Client: The target is a PD-(D/E)XK nuclease domain-containing protein from Parasutterella excrementihominis.

Target sequence: MITPPQVKDEASLRAYVQVYFSGAGLEPKVEQHNAHGRSDLEVSVGERHWVFEFKVSYDGKKEEETLSEGISQMKVRHYEEQGDFKELKRVVLVYSIPSRQFVKWKLLTF

Starting minibinder: SIVEFIRWLKRVVDMPRILAVLFLAFVHHMPTRADARRFTRDFARIQGWSERRLAEAAERAARGDYRPVYDYMERELNR

The predicted pose of the binder on its target:
Amino acid sequence: MITPPQVKDEASLRAYVQVYFSGAGLEPKVEQHNAHGRSDLEVSVGERHWVFEFKVSYDGKKEEETLSEGISQMKVRHYEEQGDFKELKRVVLVYSIPSRQFVKWKLLTF
Amino acid sequence: SIVEFIRWLKRVVDMPRILAVLFLAFVHHMPTRADARRFTRDFARIQGWSERRLAEAAERAARGDYRPVYDYMERELNR
């Protein structure tokens, strides 16, 4: 039986993924911006920059609205201000606490 | 569904290192051992593993043993 780590909130989910990226020798960056929203996890490999926005659904309700919120937050942020990259990959992921799985996802193509 | 998520993720993340790390982070959240087996098999196939190596990794994942993927990740990180 697999006993997965318990995800309690967005911060714990981000920390789990950040640990795996760091353990892989990548240089993940986490930015928190209270006034302008924030990118949850960013990492560059070569000339491609990845931004992962993790959202959490606590009761299995409003998952589509949670996805839309993450998309809106991602669209208003300025990621290119530090850019030496040629391609920006923006991914929004919604994790469900009751289901213990990702339930909504979107790649932004802007 | 989880299977749809995994297939989408593999299509979207076309960098082997990032894909391997995400696969490992997510495999511990699979609801069943059969899902973990399929997830590992798809990962191994994308990395171009031989059918023998792929089948072994998938069989071990069905028992909760993800060592073949951890070993692959360690080799990629030490380059």

Consultant: Every structure and every effect on binding here is computed, not measured, with outcomes reflecting how a prediction rates the interface.

Client: How does the binder fare with Glu4Lys/Val21Arg?

Consultant: It is inferior by the score, so the start remains the working design. Originally, Glu4 in the binder's first helix rests against target Trp105, and Val21 in its second helix meets target Tyr20 and Phe21. The candidate has no reliable placement, so its contacts are unknown. A long, charged arginine may suit that aromatic patch poorly, but the charge reversal at position 4 could also be responsible.

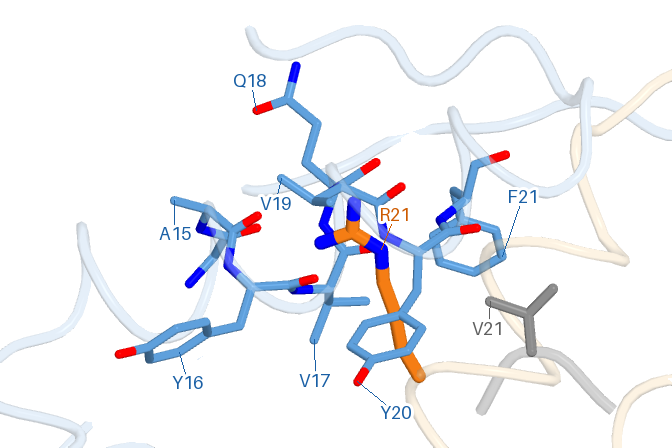
Val21Arg overlaid on the earlier pose near target Tyr20 and Phe21, with the old side chain gray, the new one orange and target residues blue. Here and below, any dashes link polar atoms that lie close in one sampled model; only those that persist from model to model count as bonds in the text.

Client: What about Ile2Gly?

Consultant: The modelled interface improves, and this becomes the working design. Ile2, early in the first helix, leans on target Gln101, which glycine only grazes. Elsewhere, binder Phe26 reaches that glutamine and binder His29 gains a hydrogen bond to target Tyr20, while binder Leu77 leaves target Ala24. Removing the side chain may let the second helix settle more favorably.

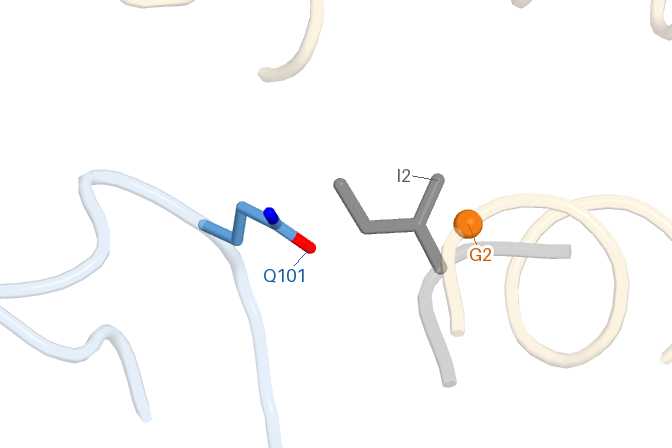
Ile2Gly beside target Gln101.

Client: And Met15Val on top of that?

Consultant: The calculation favors it, so it is kept. In the loop between the binder's first two helices, Met15 touches target Val45, Arg48 and Trp50. Valine retains only Val45 in this model, but binder Arg17 now meets target Ala24. A compact hydrophobic side chain seems sufficient here, perhaps because it leaves the neighboring helix room to approach.

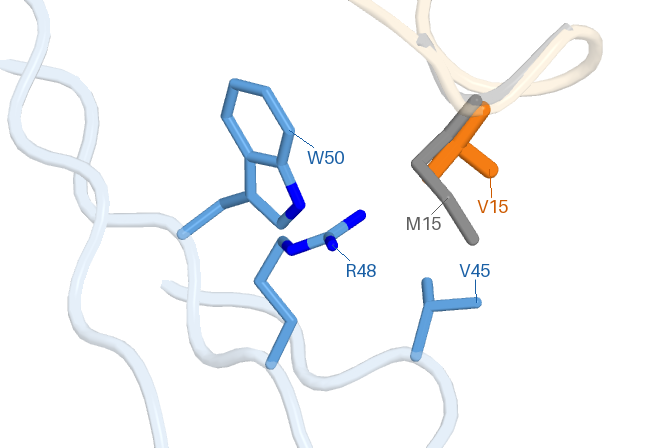
Met15Val with target Val45, Arg48 and Trp50.

Client: What does Val12Gln/Asp14Gln do?

Consultant: The modelled interface deteriorates sharply, and neither swap is kept. In the working design, Val12 ends the first helix against target Leu107, and loop residue Asp14 forms a salt bridge with target Arg48. No dependable arrangement emerges for the candidate. Neutral glutamine cannot reproduce that charge pairing, a plausible cost, although the two swaps are not separated here.

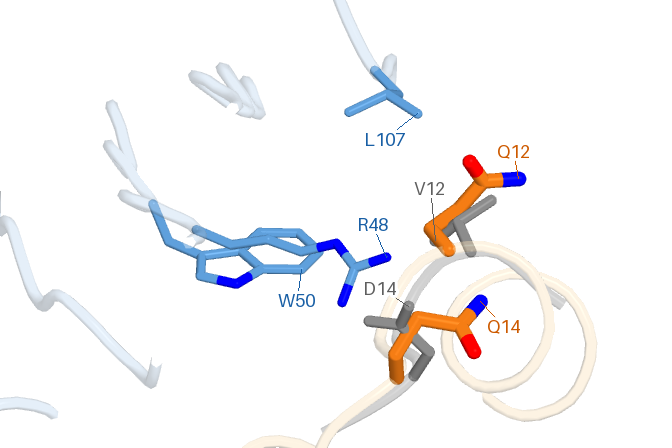
Val12Gln/Asp14Gln with target Arg48, Trp50 and Leu107.

Client: How does His29Trp compare?

Consultant: It is far inferior by the score and is set aside. His29, in the binder's second helix, nestles among target Pro4, Val7, Tyr16 and Tyr95, with a hydrogen bond to Tyr20 and a backbone hydrogen bond to Tyr95. The candidate cannot be placed with confidence. Tryptophan's larger ring system probably crowds this site and cannot match histidine's hydrogen-bonding geometry.

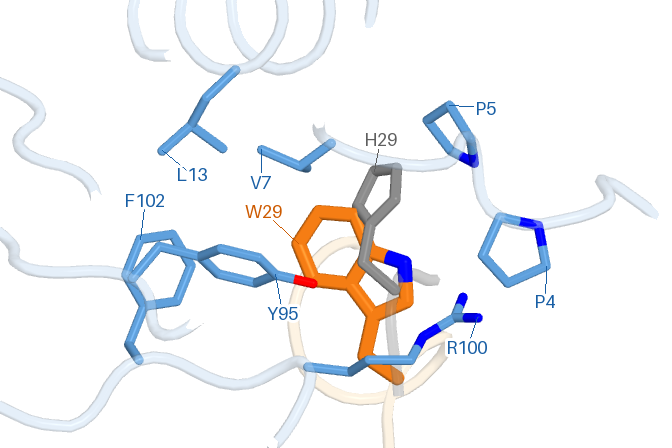
His29Trp among target Pro4, Pro5, Val7 and Tyr95.

Client: What happens with Asp14Phe?

Consultant: The calculation strongly disfavors it, so aspartate stays. Phenylalanine puts a bulky, uncharged ring where the binder's carboxylate pairs with target Arg48, and the predicted complex becomes uncertain. This single swap shows that position 14 matters in its own right, likely through the salt bridge, though added bulk may contribute.

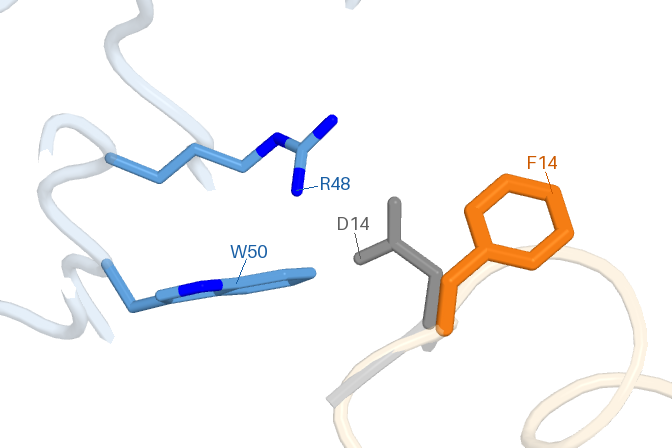
Asp14Phe near target Arg48 and Trp50.

Client: And the pair Ser1Gln/Pro31Ile?

Consultant: That candidate is much inferior by the score and is dropped. Binder Ser1 only brushes target Trp105, while Pro31, in the loop after the second helix, lies against target Arg100. There is no trustworthy pose to compare. Proline restricts the backbone, so losing it may loosen the loop, but neither swap is tested alone.

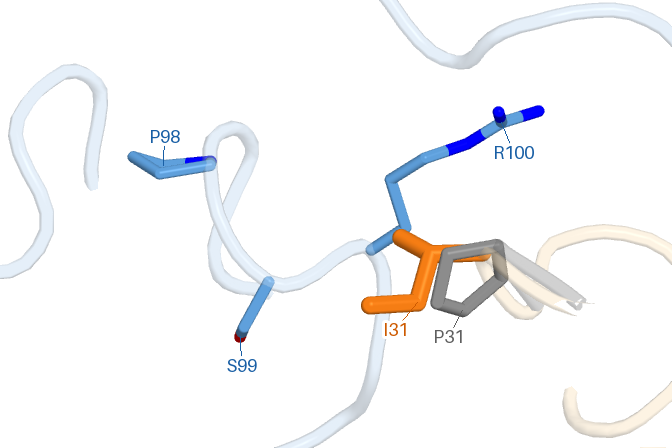
Pro31Ile beside target Pro98, Ser99 and Arg100.

Client: Where does Phe5Lys/Val21Tyr land?

Consultant: It is heavily disfavored by the calculation, leaving the working design unchanged. Phe5, in the binder's first helix, sits against target Leu93, Phe102 and Trp105, and binder Val21 against target Tyr20 and Phe21. The new contacts cannot be read reliably. Lysine would bring charge into a hydrophobic cluster, and tyrosine may be too large for valine's space; either could explain the result.

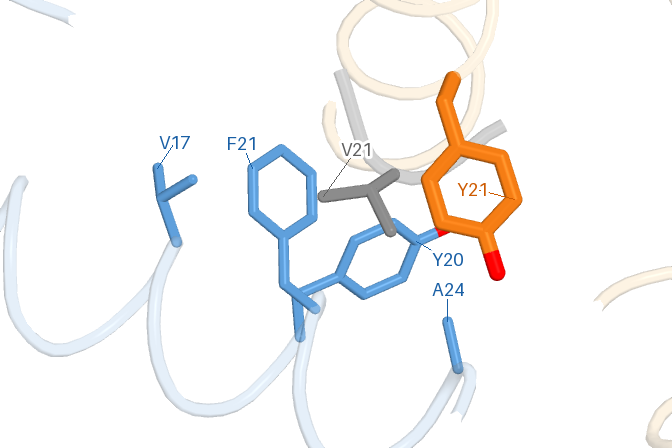
Val21Tyr with target Val17, Tyr20, Phe21 and Ala24.

Client: What is the call on Phe26Asn?

Consultant: The modelled interface improves greatly, and the swap joins the working design. Phe26, in the binder's second helix, contacts target Gln101 and Phe102. Asparagine keeps both and adds a hydrogen bond to the backbone of Phe102, while binder His28 picks up target Met1. This target strand apparently offers a polar backbone group that a small amide can satisfy and a phenyl ring cannot.

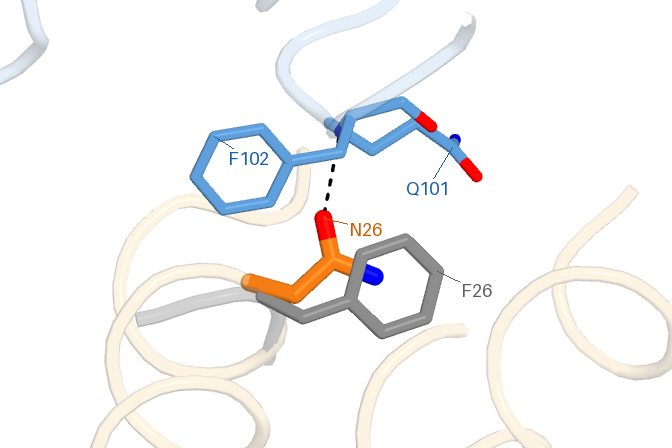
Phe26Asn against target Gln101 and Phe102.

Client: How about Phe5Glu/Ile18Met?

Consultant: By the score it is far inferior, and it goes no further. Binder Phe5 normally meets target Leu93, Phe102 and Trp105, while Ile18 in the second helix meets target Phe21 and Trp50. The candidate finds no convincing placement. Methionine is still hydrophobic, so I suspect the charge at position 5 more, but both candidates altering Phe5 carry another swap.

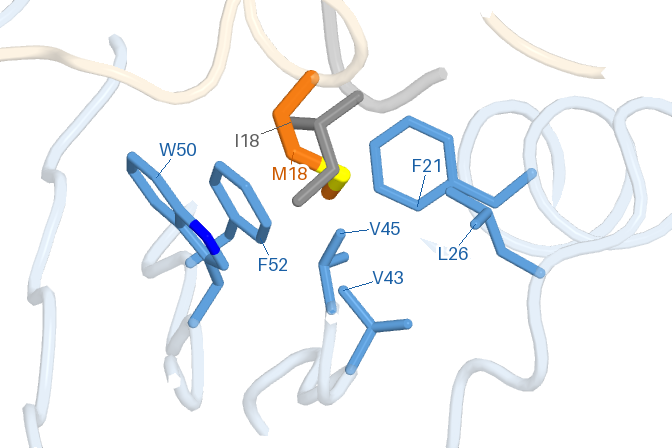
Ile18Met among target Phe21, Val45, Trp50 and Phe52.

Client: What does Glu4Val give?

Consultant: A large deterioration of the modelled interface, so glutamate is retained. Binder Glu4 lies along target Trp105, whereas the valine candidate has no well-defined pose. That contact alone hardly explains so large an effect. Valine is shorter, uncharged and less inclined to form a helix, and any of these differences might matter.

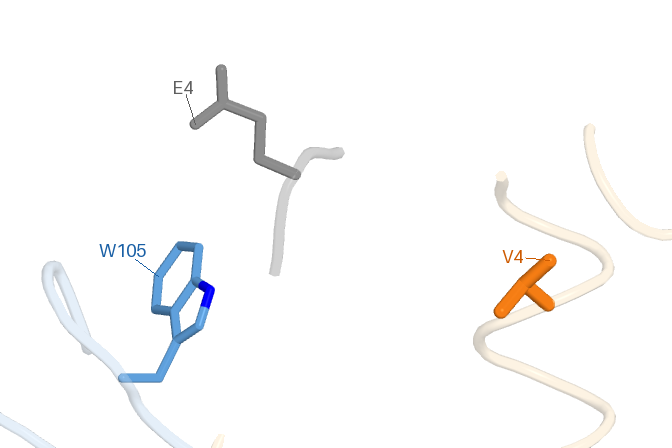
Glu4Val overlaid on the earlier pose beside target Trp105.

Client: And Asn26Met?

Consultant: The calculation disfavors it, and Asn26 stays. Methionine still touches target Gln101 and Phe102 but loses the backbone hydrogen bond. Binder Leu22 gains target Leu93, while binder Ala25 and His28 part from target Phe102 and Met1, respectively. Since both phenylalanine and methionine trail asparagine, the hydrogen bond appears more valuable here than hydrophobic bulk.

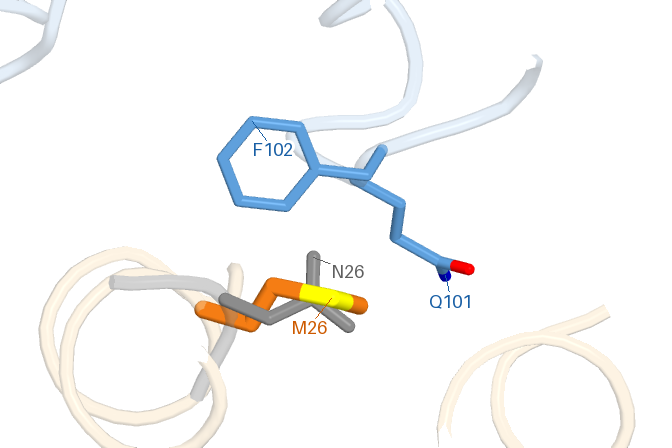
Asn26Met against target Gln101 and Phe102.

Client: How does Val12Asn/Val21Thr come out?

Consultant: It is superior by the score, and both swaps carry forward. Binder Asn12 keeps the contact with target Leu107, and Thr21 those with target Tyr20 and Phe21. Binder Ile18 gains target Val45, and binder Leu24 and His29 settle against target Tyr20. In exchange, binder Phe5 loses target Leu93, and binder His28 loses target Met1 and Pro4. Threonine is close to valine in shape, unlike arginine or tyrosine, which may let it fit, but neither swap can claim the gain alone.

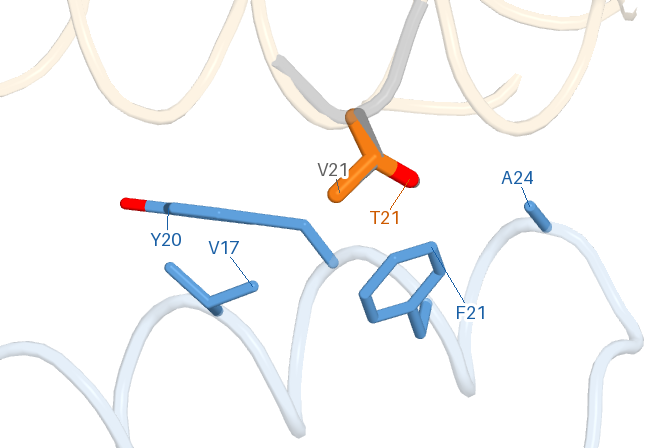
Val21Thr with target Val17, Tyr20, Phe21 and Ala24.

Client: What about Asp14Pro?

Consultant: It is strongly disfavored by the calculation and is not adopted. Proline removes the charge that pairs with target Arg48 and constrains the binder's loop, and the resulting pose is unreliable. Glutamine, phenylalanine and proline differ widely, yet every candidate carrying one here fares badly, which points to the missing salt bridge.

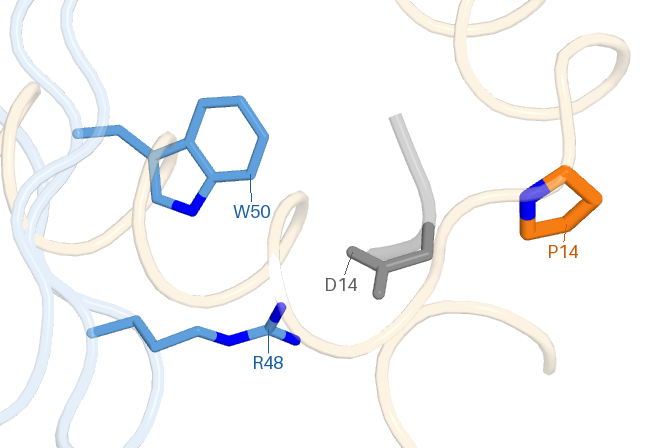
Asp14Pro overlaid on the earlier pose near target Arg48 and Trp50.

Client: What follows from Leu24Lys?

Consultant: The modelled interface deteriorates severely, so leucine remains. Leu24, in the binder's second helix, rests on target Tyr20; with lysine, the binder's position is uncertain. A branched hydrocarbon probably covers that ring better than a flexible chain whose charged tip needs water.

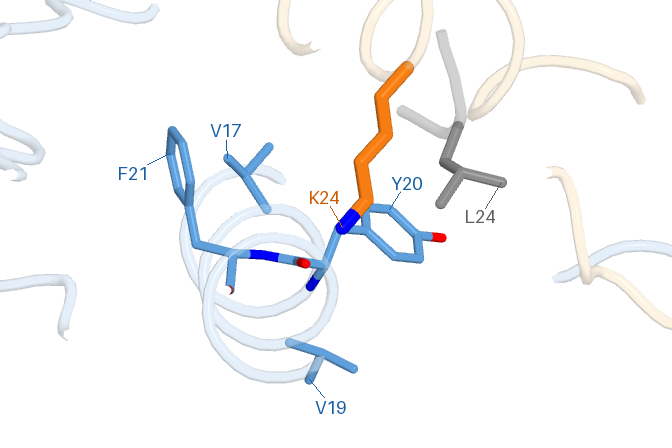
Leu24Lys overlaid on the earlier pose near target Val17, Val19, Tyr20 and Phe21.

Client: And Arg17Glu/His29Ile?

Consultant: This candidate is inferior by the score, and the working design stands. In the binder's second helix, Glu17 touches target Ala24 and Leu26 just as arginine does. Binder His29 contacts target Pro5, Val7, Tyr16 and Tyr20, hydrogen bonding to Tyr20 and the Pro5 backbone; isoleucine loses those bonds and lies against target Val7, Tyr95 and Phe102.

Binder His28 gains a hydrogen bond to target Tyr20 and binder Phe5 regains target Leu93, but binder Trp8, Ala25 and Asn26 lose target Leu93, Phe102 and Gln101, respectively. Losing histidine's polar contacts is a likely cause, though the charge reversal at position 17 cannot be excluded.

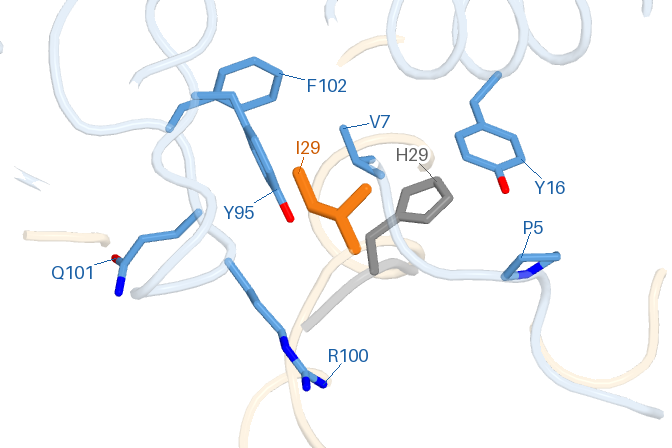
His29Ile among target Pro5, Val7, Tyr16, Tyr95 and Phe102.

Client: Which design is best overall?

Consultant: The one carrying Ile2Gly/Val12Asn/Met15Val/Val21Thr/Phe26Asn. It is far superior to the start by the score, and its interface is predicted with confidence.

Its sequence: SGVEFIRWLKRNVDVPRILATLFLANVHHMPTRADARRFTRDFARIQGWSERRLAEAAERAARGDYRPVYDYMERELNR

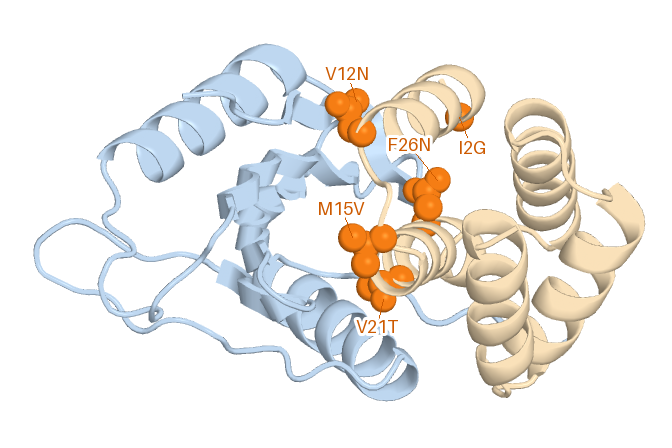
The whole final complex, with the target pale blue, the binder pale orange and side chains that differ from the start as orange spheres.

Client: So what does this target want from a binder?

Consultant: The predictions favor a hydrophobic face on two helices, supported by well-placed polar groups. Binder Phe5 and Trp8 cover the target strands around Phe102, Trp105 and Leu107. Binder Val13, Val15 and Ile18 gather at target Trp50, binder Leu22 meets target Phe52, and binder Leu24 covers target Tyr20. Of these, Trp8, Val13 and Leu22 are never varied, so their roles rest on modelled contacts alone.

The favored polar residues are aspartate at binder position 14 for target Arg48, asparagine at 26 for the backbone of target Phe102, and histidine at 29 for target Tyr20 and the Pro5 backbone. Small residues suit binder positions 2, 15 and 21, glutamate is preferred at 4, and asparagine at 12 is favored together with threonine at 21.

The predictions argue against removing the charge at 14, placing lysine at 24, or trading the hydrogen bonds at 26 and 29 for hydrophobic bulk. Less certainly, because those swaps come in pairs, they also discourage charge at 5, large side chains at 21 and replacing the proline at 31.